# Side-chain substitutions in a minibinder against an archaeal PEP-utilising enzyme domain

A lone lysine supplies the only positive charge at the site considered here, where a largely nonpolar helix lies beside a β-strand. The target is a PEP-utilising enzyme C-terminal domain-containing protein from a Candidatus Bathyarchaeota archaeon, and the binder has 63 residues. All structures and binding outcomes below are computed predictions, not measurements.

Target sequence: MMLPFVRTLEDFRNAKKIMEEEGLKRGPDFKLWIMCEVPATVLLIDKFVQEGIDGISFGTNDLTMLILGIDRDDASIQEIYDERNLAVLRAMSHVIRVCRENGVTTSICGQAPSNYPEVVEFLVREGAVSMSVNPDKVIETKQLVAGIEQKLILEGMRRMRENNGDPGVFQPRWPK

Starting binder: GPETYVTFQAKSEEAIREALRLLGIDPDDVDIDGVDSATLYVSASDDRKLILVYDGREVTLRR

Structure prediction before any mutation:
């Protein structure tokens, strides 16, 4: 089950209560997911994780517009809209890291991984579990992810050599 | 690190069959007759692994 446009903890709790009254409870046979499409979900992600979710998926189109304060009727949307904006990337990074630390699966449902190889690299570096692409992009994206994972392994090996075999905590820097 | 998947949705039985062929899986090895929609999870780290999700089922496939 995927809950779109989750804005508040109260709305989430009410939706969960309705599902449970209908016999739909989280377990081996039923997974509860939410969309991350609004800034409130980003800012409250620790609380949503505490309430109990199995996964979260980014709606990067709506998330980008709302973080940047762009209305669909805004004549300047073409000049400002960019899913690669640092504010958008930081929002996704925060959610991915909170979810990873709590065993919550993260995914992306938007077009950004199909359009931007740098978004694919960002997602792999942050530890997103899956990314949706168009069918014609699957093979090339798979190859890109494998190459990025190999690059991360080599970076980790170099760090170990520099630290006398101590790997430390690998935390890539955010792009500027 | 965690296993990364590239995913896509196939919106007909024929689209599912074509996707399986492109990924090196014989579609006749999978029970998908009459299936209208599936999500495919392609492992980036294990070239032989594919997860097919349809009709509330999850099937791990290996070539």
């Amino acid at each position: 089950m995927m809950l779109p446009f989750v804005r508040t903890l109260e709305d989430f709790r009410n939706a969960k209560k309705i599902m449970e009254e209908e016999g739909l409870k989280r377990g081996p046979d039923f997974k509860l997911w939410i969309m991350c499409e609004v800034p409130a979900t980003v800012l409250l992600i620790d609380k949503f994780v505490q309430e109990g979710i199995d996964g979260i998926s980014f709606g990067t189109n709506d998330l980008t517009m709302l973080i940047l304060g762009i209305d669909r009727d805004d004549a300047s949307i073409q000049e400002i809209y960019d899913e690669r904006n640092l504010a958008v990337l930081r929002a996704m990074s925060h959610v991915i890291r909170v979810c990873r630390e709590n065993g919550v699966t993260t995914s992306i449902c938007g077009q950004a991984p199909s359009n931007y190889p740098e978004v694919v690299e960002f997602l792999v570096r942050e530890g997103a579990v899956s990314m949706s692409v168009n069918p014609d992009k699957v093979i090339e994206t798979k190859q890109l992810v494998a190459g990025i994972e190999q690059k991360l392994i080599l970076e980790g090996m170099r760090r170990m050599r520099e630290n006398n075999g101590d790997p430390g905590v690998f935390q890539p820097r955010w792009p500027k | 690190g965690p296993e990364t998947y590239v995913t896509f949705q196939a919106k007909s039985e024929e689209a599912i069959r074509e996707a399986l062929r492109l990924l090196g899986i014989d579609p006749d090895d999978v029970d998908i007759d009459g299936v209208d929609s599936a999500t495919l999870y392609v492992s980036a780290s294990d070239d032989r692994k594919l997860i097919l999700v349809y009709d509330g089922r999850e099937v791990t496939l290996r070539r």

The binder's first strand pairs with target V129–V133, while binder D47 forms a salt bridge with the lysine, K142. Each mutant is built on and compared with the working design, the best so far. Substitutions always refer to the binder.

## F8L, Q9M and L23E

In the first strand, F8 rests on target P135 and V138, and Q9 has no steady contact. Helical L23 grazes target I139. One would expect the mutant to bind more weakly than the starting design. No reliable pose emerges, so the cost cannot be assigned to one substitution.

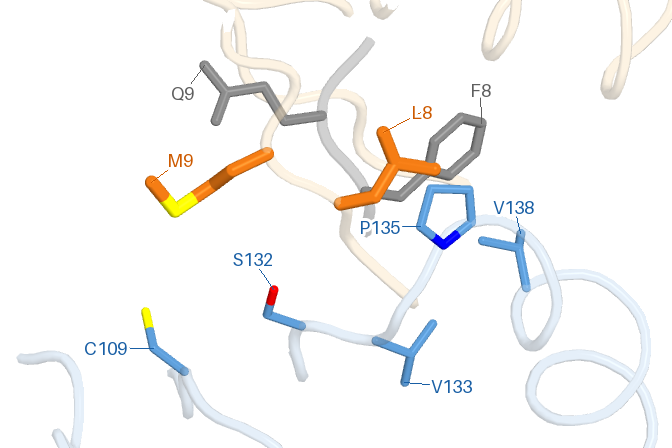
F8L and Q9M near target P135 and V138, with old side chains gray, new ones orange and target residues blue. The close-ups each come from a single predicted structure, whose polar contacts are dashed; the text counts only contacts that most of the models share.

## T4V, V6W and T7L

Loop residue T4 touches target V145 and hydrogen-bonds to E149. Strand residue V6 sits against target V133, V138 and T141, and T7 pairs with the target backbone. These substitutions are predicted to weaken binding greatly. The complex cannot be modelled confidently; tryptophan may be too bulky for position 6, though it is not tested alone.

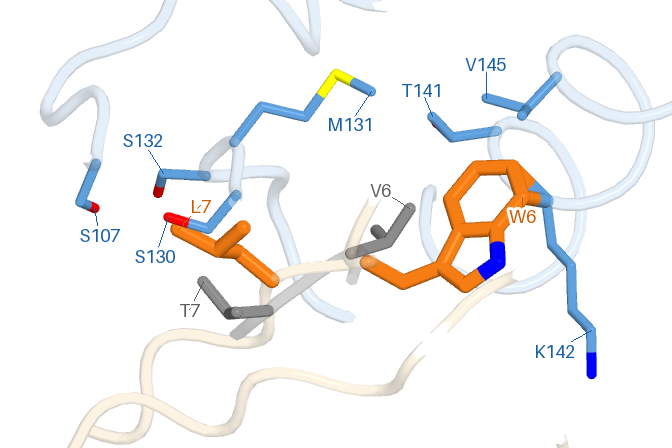
V6W and T7L near target M131, S132 and T141.

## P2E

P2, in the N-terminal loop, has no steady target contact. With P2E, the complex is expected to be less stable. E2 gains a backbone hydrogen bond to target W174, so the contacts do not explain the decline.

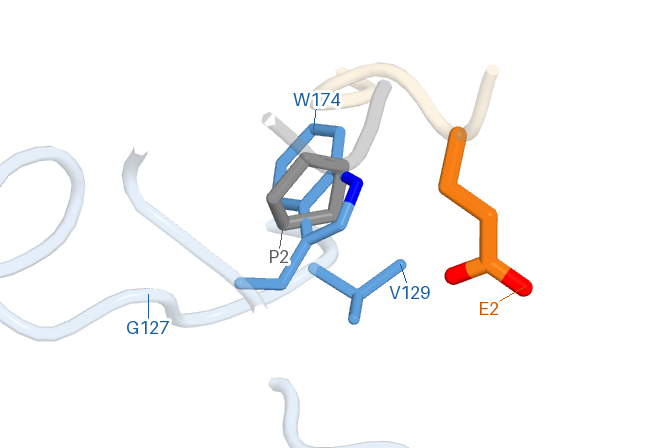
P2E near target V129 and W174.

## F8N, Y41W, V42I and S43V

F8 meets target P135 and V138. In the second strand, V42 lies against target V138 and K142, while Y41 and S43 brush S130 and K142, respectively. The mutant should, by prediction, bind far more weakly. Its pose is uncertain, but a polar asparagine beside nonpolar target residues is one plausible liability.

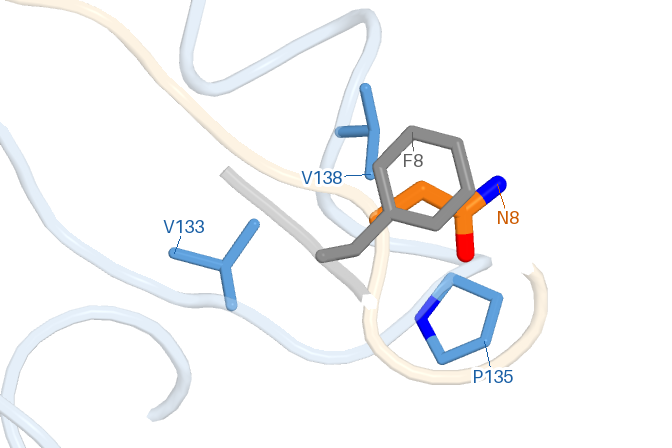
F8N near target P135 and V138.

## Y5V

Y5 makes backbone hydrogen bonds with target V129 and M131 and leans on S130. Y5V is predicted to weaken binding. No dependable pose results. Since valine suits strands well, the loss of the ring seems the likelier cause.

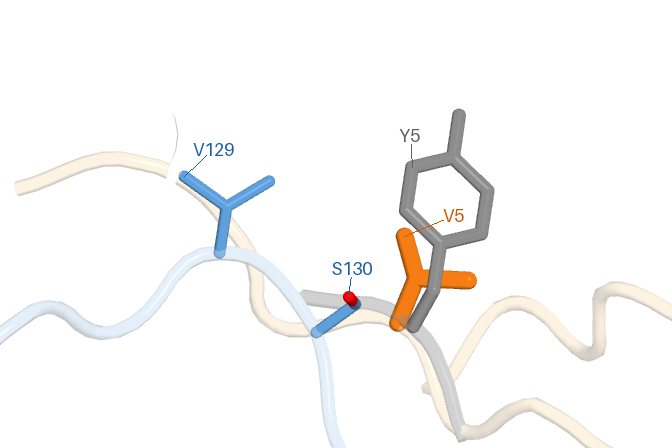
Y5V near target V129 and S130.

## T7F

T7 pairs with target M131 and V133 through its backbone. Once the binder acquires T7F, the modelled complex is more stable. F7 keeps those bonds and adds packing against target S130, M131 and S132, probably because small serines leave room for a flat ring. This mutant becomes the working design.

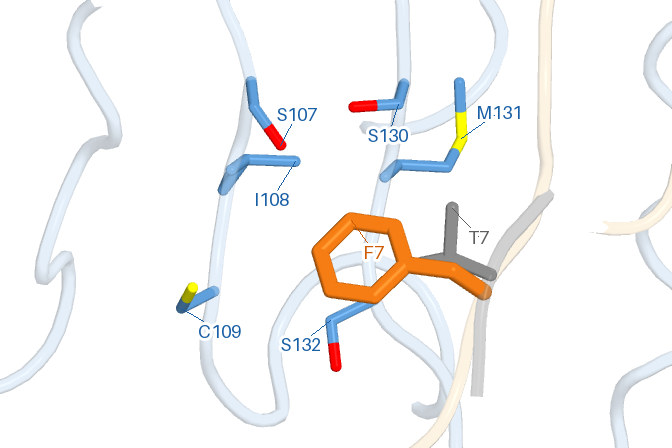
T7F near target S130, M131 and S132.

## V6I, F7L and S43K

V6 contacts target V133, V138 and T141, F7 covers the target strand, and S43 grazes K142. One would expect this mutant to bind much more weakly than the working design. It has no reliable pose. Losing the ring and placing a lysine near target K142 could both contribute.

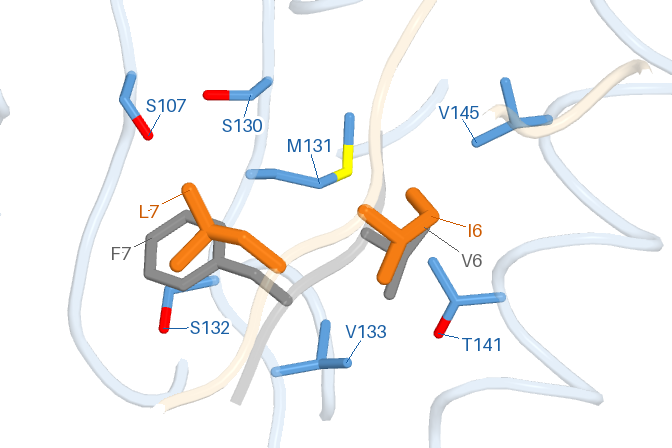
F7L and V6I near target S130, S132 and V133.

## T4I, F8A and S43P

T4 touches target V145 and E149, F8 rests on P135 and V138, and S43 lies at the edge of K142. Together, the substitutions are predicted to strengthen binding. I4 trades the hydrogen bond for packing against target V124, V145 and E149. A8 keeps only P135, and P43 still just brushes K142.

Elsewhere, binder P2, V6 and L22 gain packing on target V129, K142 and P135, respectively, while Y5 leaves S130. Better nonpolar burial and a slight reseating may explain the gain, though no substitution is isolated. All three are carried forward.

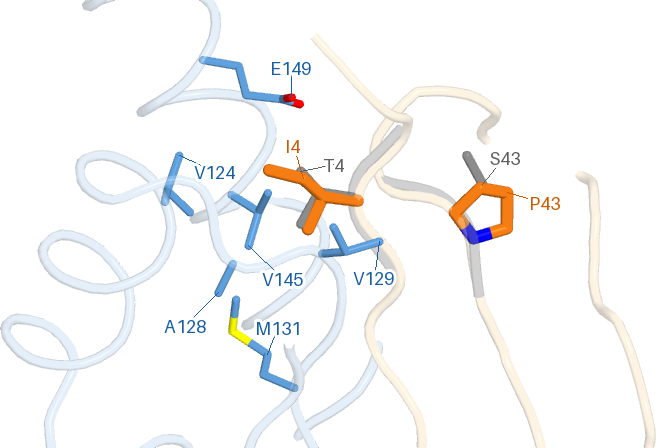
T4I and S43P, with target V124, V145 and E149.

## E3Q, Y5E, A8S and V42M

Loop residue E3 grazes target V129, Y5 pairs with the target strand, A8 touches P135, and V42 meets V138 and K142. The resulting complex is expected to be far less stable. No credible pose is found. As in the Y5V mutant, the ring at position 5 is gone, but any of the substitutions could be responsible.

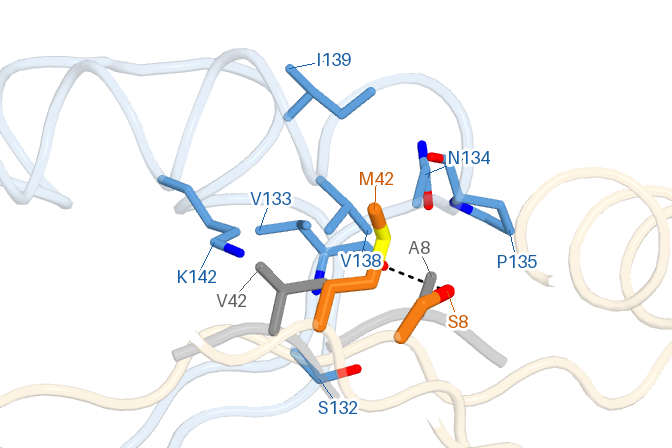
A8S and V42M near target P135, V138 and K142.

## L22R

L22, on the binder's helix, lies against target P135 and D136. The arginine variant is expected to bind more weakly. R22 only skims those residues and I139. It forms no salt bridge with D136, so packing appears to be lost without compensation.

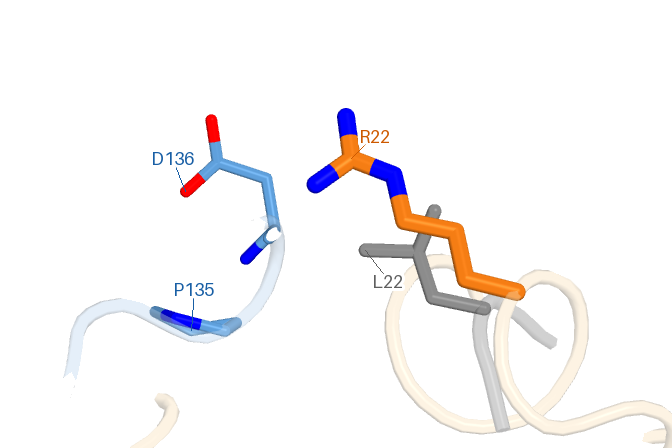
L22R near target P135 and D136.

## I4V, V6I and P43K

I4 sits against target V124, V145 and E149, V6 against V133, V138, T141 and K142, and P43 beside K142. These substitutions are predicted to weaken binding sharply. V4 retains only V145, and binder P2 loses target V129, whereas I6 and K43 keep their predecessors' contacts. Shortening residue 4 is the most visible cost, although repulsion between the lysines may add to it.

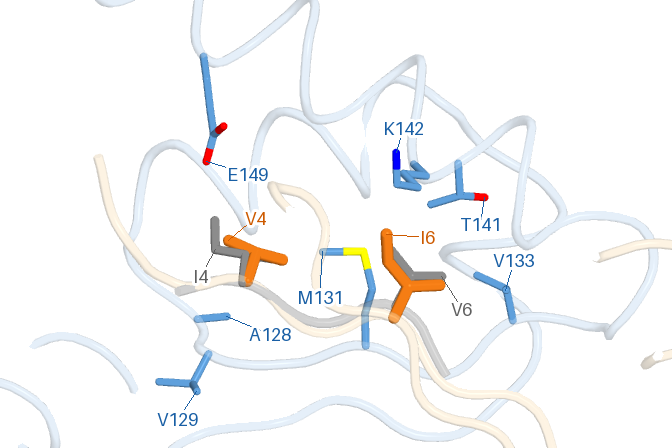
V6I and I4V near target V133, T141 and E149.

## A19E

Helical A19 rests on target P135. With A19E, the modelled complex is less stable. E19 still touches the proline, but binder L22 loses target P135 and D136, and V6 loses K142. The larger, charged side chain may push the helix away.

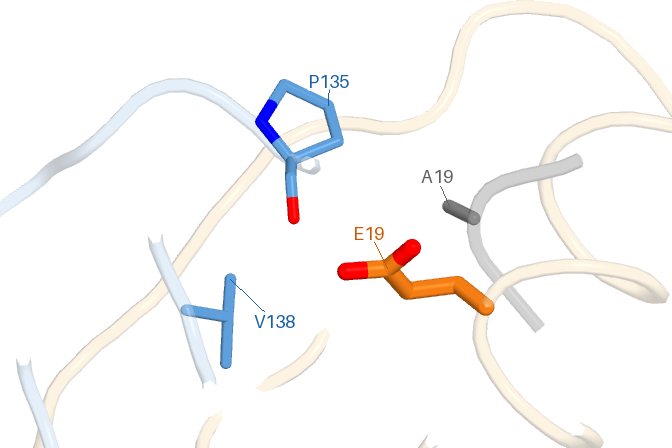
A19E near target P135 and V138.

## F7T, E18R and P43S

F7 covers target S130–S132, helical E18 has no steady contact, and P43 brushes K142. One would expect the mutant to bind far more weakly. T7 keeps the strand pairing and hydrogen-bonds to the M131 backbone, but the ring's packing disappears, as does packing by binder L22 and L23. R18 and S43 add nothing. This agrees with the isolated benefit of T7F.

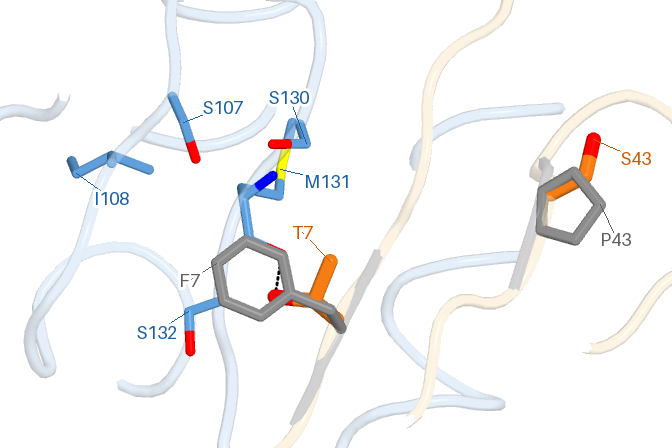
F7T and P43S, with target S130, M131 and S132.

## V6L, A19S and R63E

V6 contacts target V133, V138, T141 and K142, A19 touches P135, and C-terminal R63 grazes I139. The combination is predicted to weaken binding. L6 exchanges V138 for M131, S19 stays on P135, and E63 loses contact. Binder P43 and D46 gain backbone hydrogen bonds to target K142, but I4 loses V145 and E149. Leucine may displace its neighbour from the target helix.

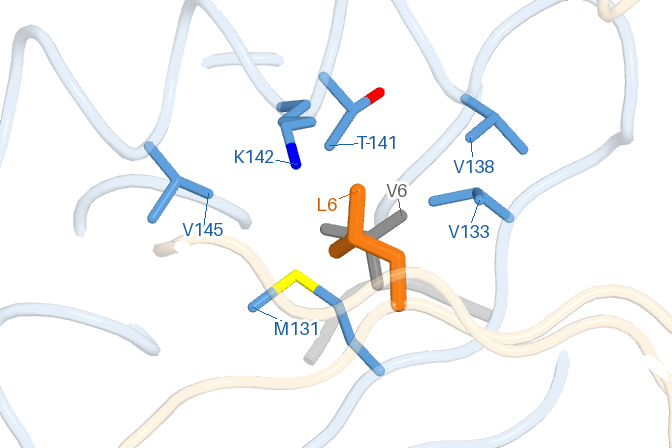
V6L near target M131, V133 and V138.

## Q9D, A10L and L22R

In the first strand, Q9 grazes target P135 and A10 makes no steady contact; L22 lies on P135 and D136. With these substitutions, the complex is expected to be more stable. L10 now packs against P135, while D9 only brushes it and R22 skims D136 and I139. Binder V6 loses target V138 and K142, and L23 loses V138.

Because L22R alone was unfavourable, L10 may be taking over the nonpolar contact with the proline, though D9 could also help. This mutant becomes the working design.

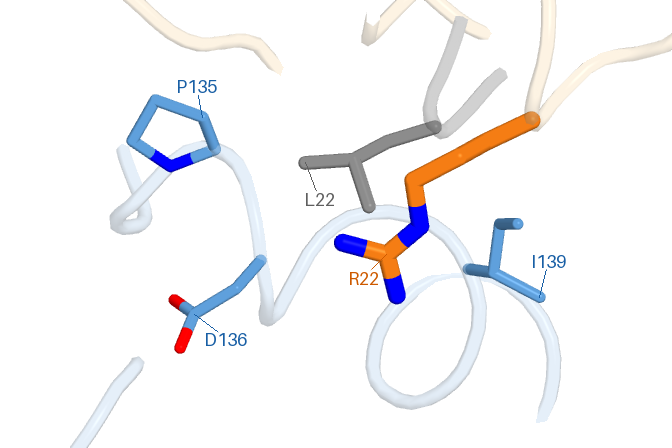
L22R near target P135, D136 and I139.

## Y5F, I25Y, R48N and L50V

Y5 pairs with target V129 and M131. Loop residues I25 and R48, and L50 in the third strand, have no steady contacts. The mutant is expected to bind more tightly. F5 preserves the pairing, and the other new residues remain off the interface. Binder P43 and A44 gain backbone hydrogen bonds to target K142, and S45 bonds to E149. The effect may be indirect, through a repositioned loop. All four substitutions are kept.

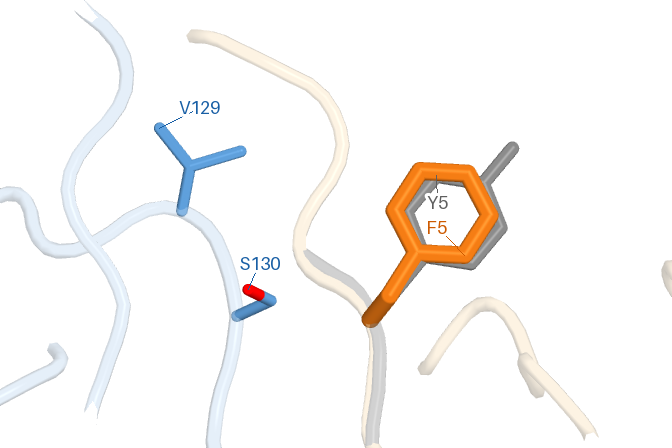
Y5F near target V129 and S130.

## The final design

This last mutant is the best overall, with a confidently modelled interface and much stronger predicted binding than the starting design.

Final binder: GPEIFVFADLKSEEAIREALRRLGYDPDDVDIDGVDSATLYVPASDDNKVILVYDGREVTLRR

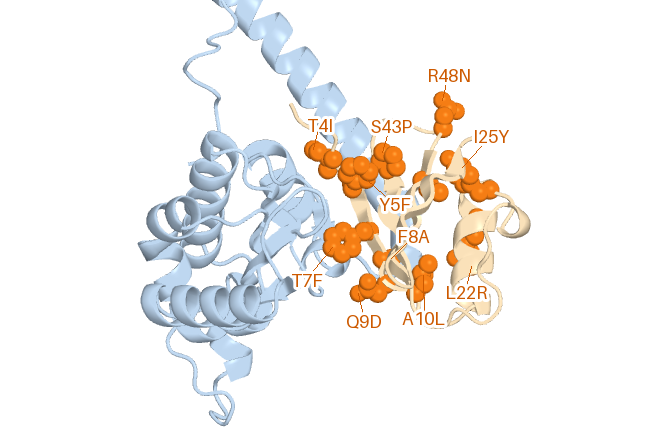
The final complex, with the target pale blue, the binder pale orange and side chains that differ from the start as orange spheres.

## What the target wants

The predictions favor a strand paired with target V129, M131 and V133, carrying phenylalanine at binder position 7 over S130–S132 and an aromatic ring at position 5. They favor isoleucine at 4, reaching target V124, V145 and E149, and compact valine at 6. Alanine at 8 and leucine at 10 cover target P135, while binder L23 meets I139 and V42 meets V138 and K142. That lysine also takes hydrogen bonds from binder P43 and A44 and a salt bridge from D47, and binder S45 engages E149.

Single substitutions argue against glutamate at binder positions 2 and 19, valine at 5, and arginine at 22 without accompanying changes. Larger residues at 6, valine at 4, polar residues at 8 and lysine at 43 also look best avoided, although that evidence comes only from combined substitutions.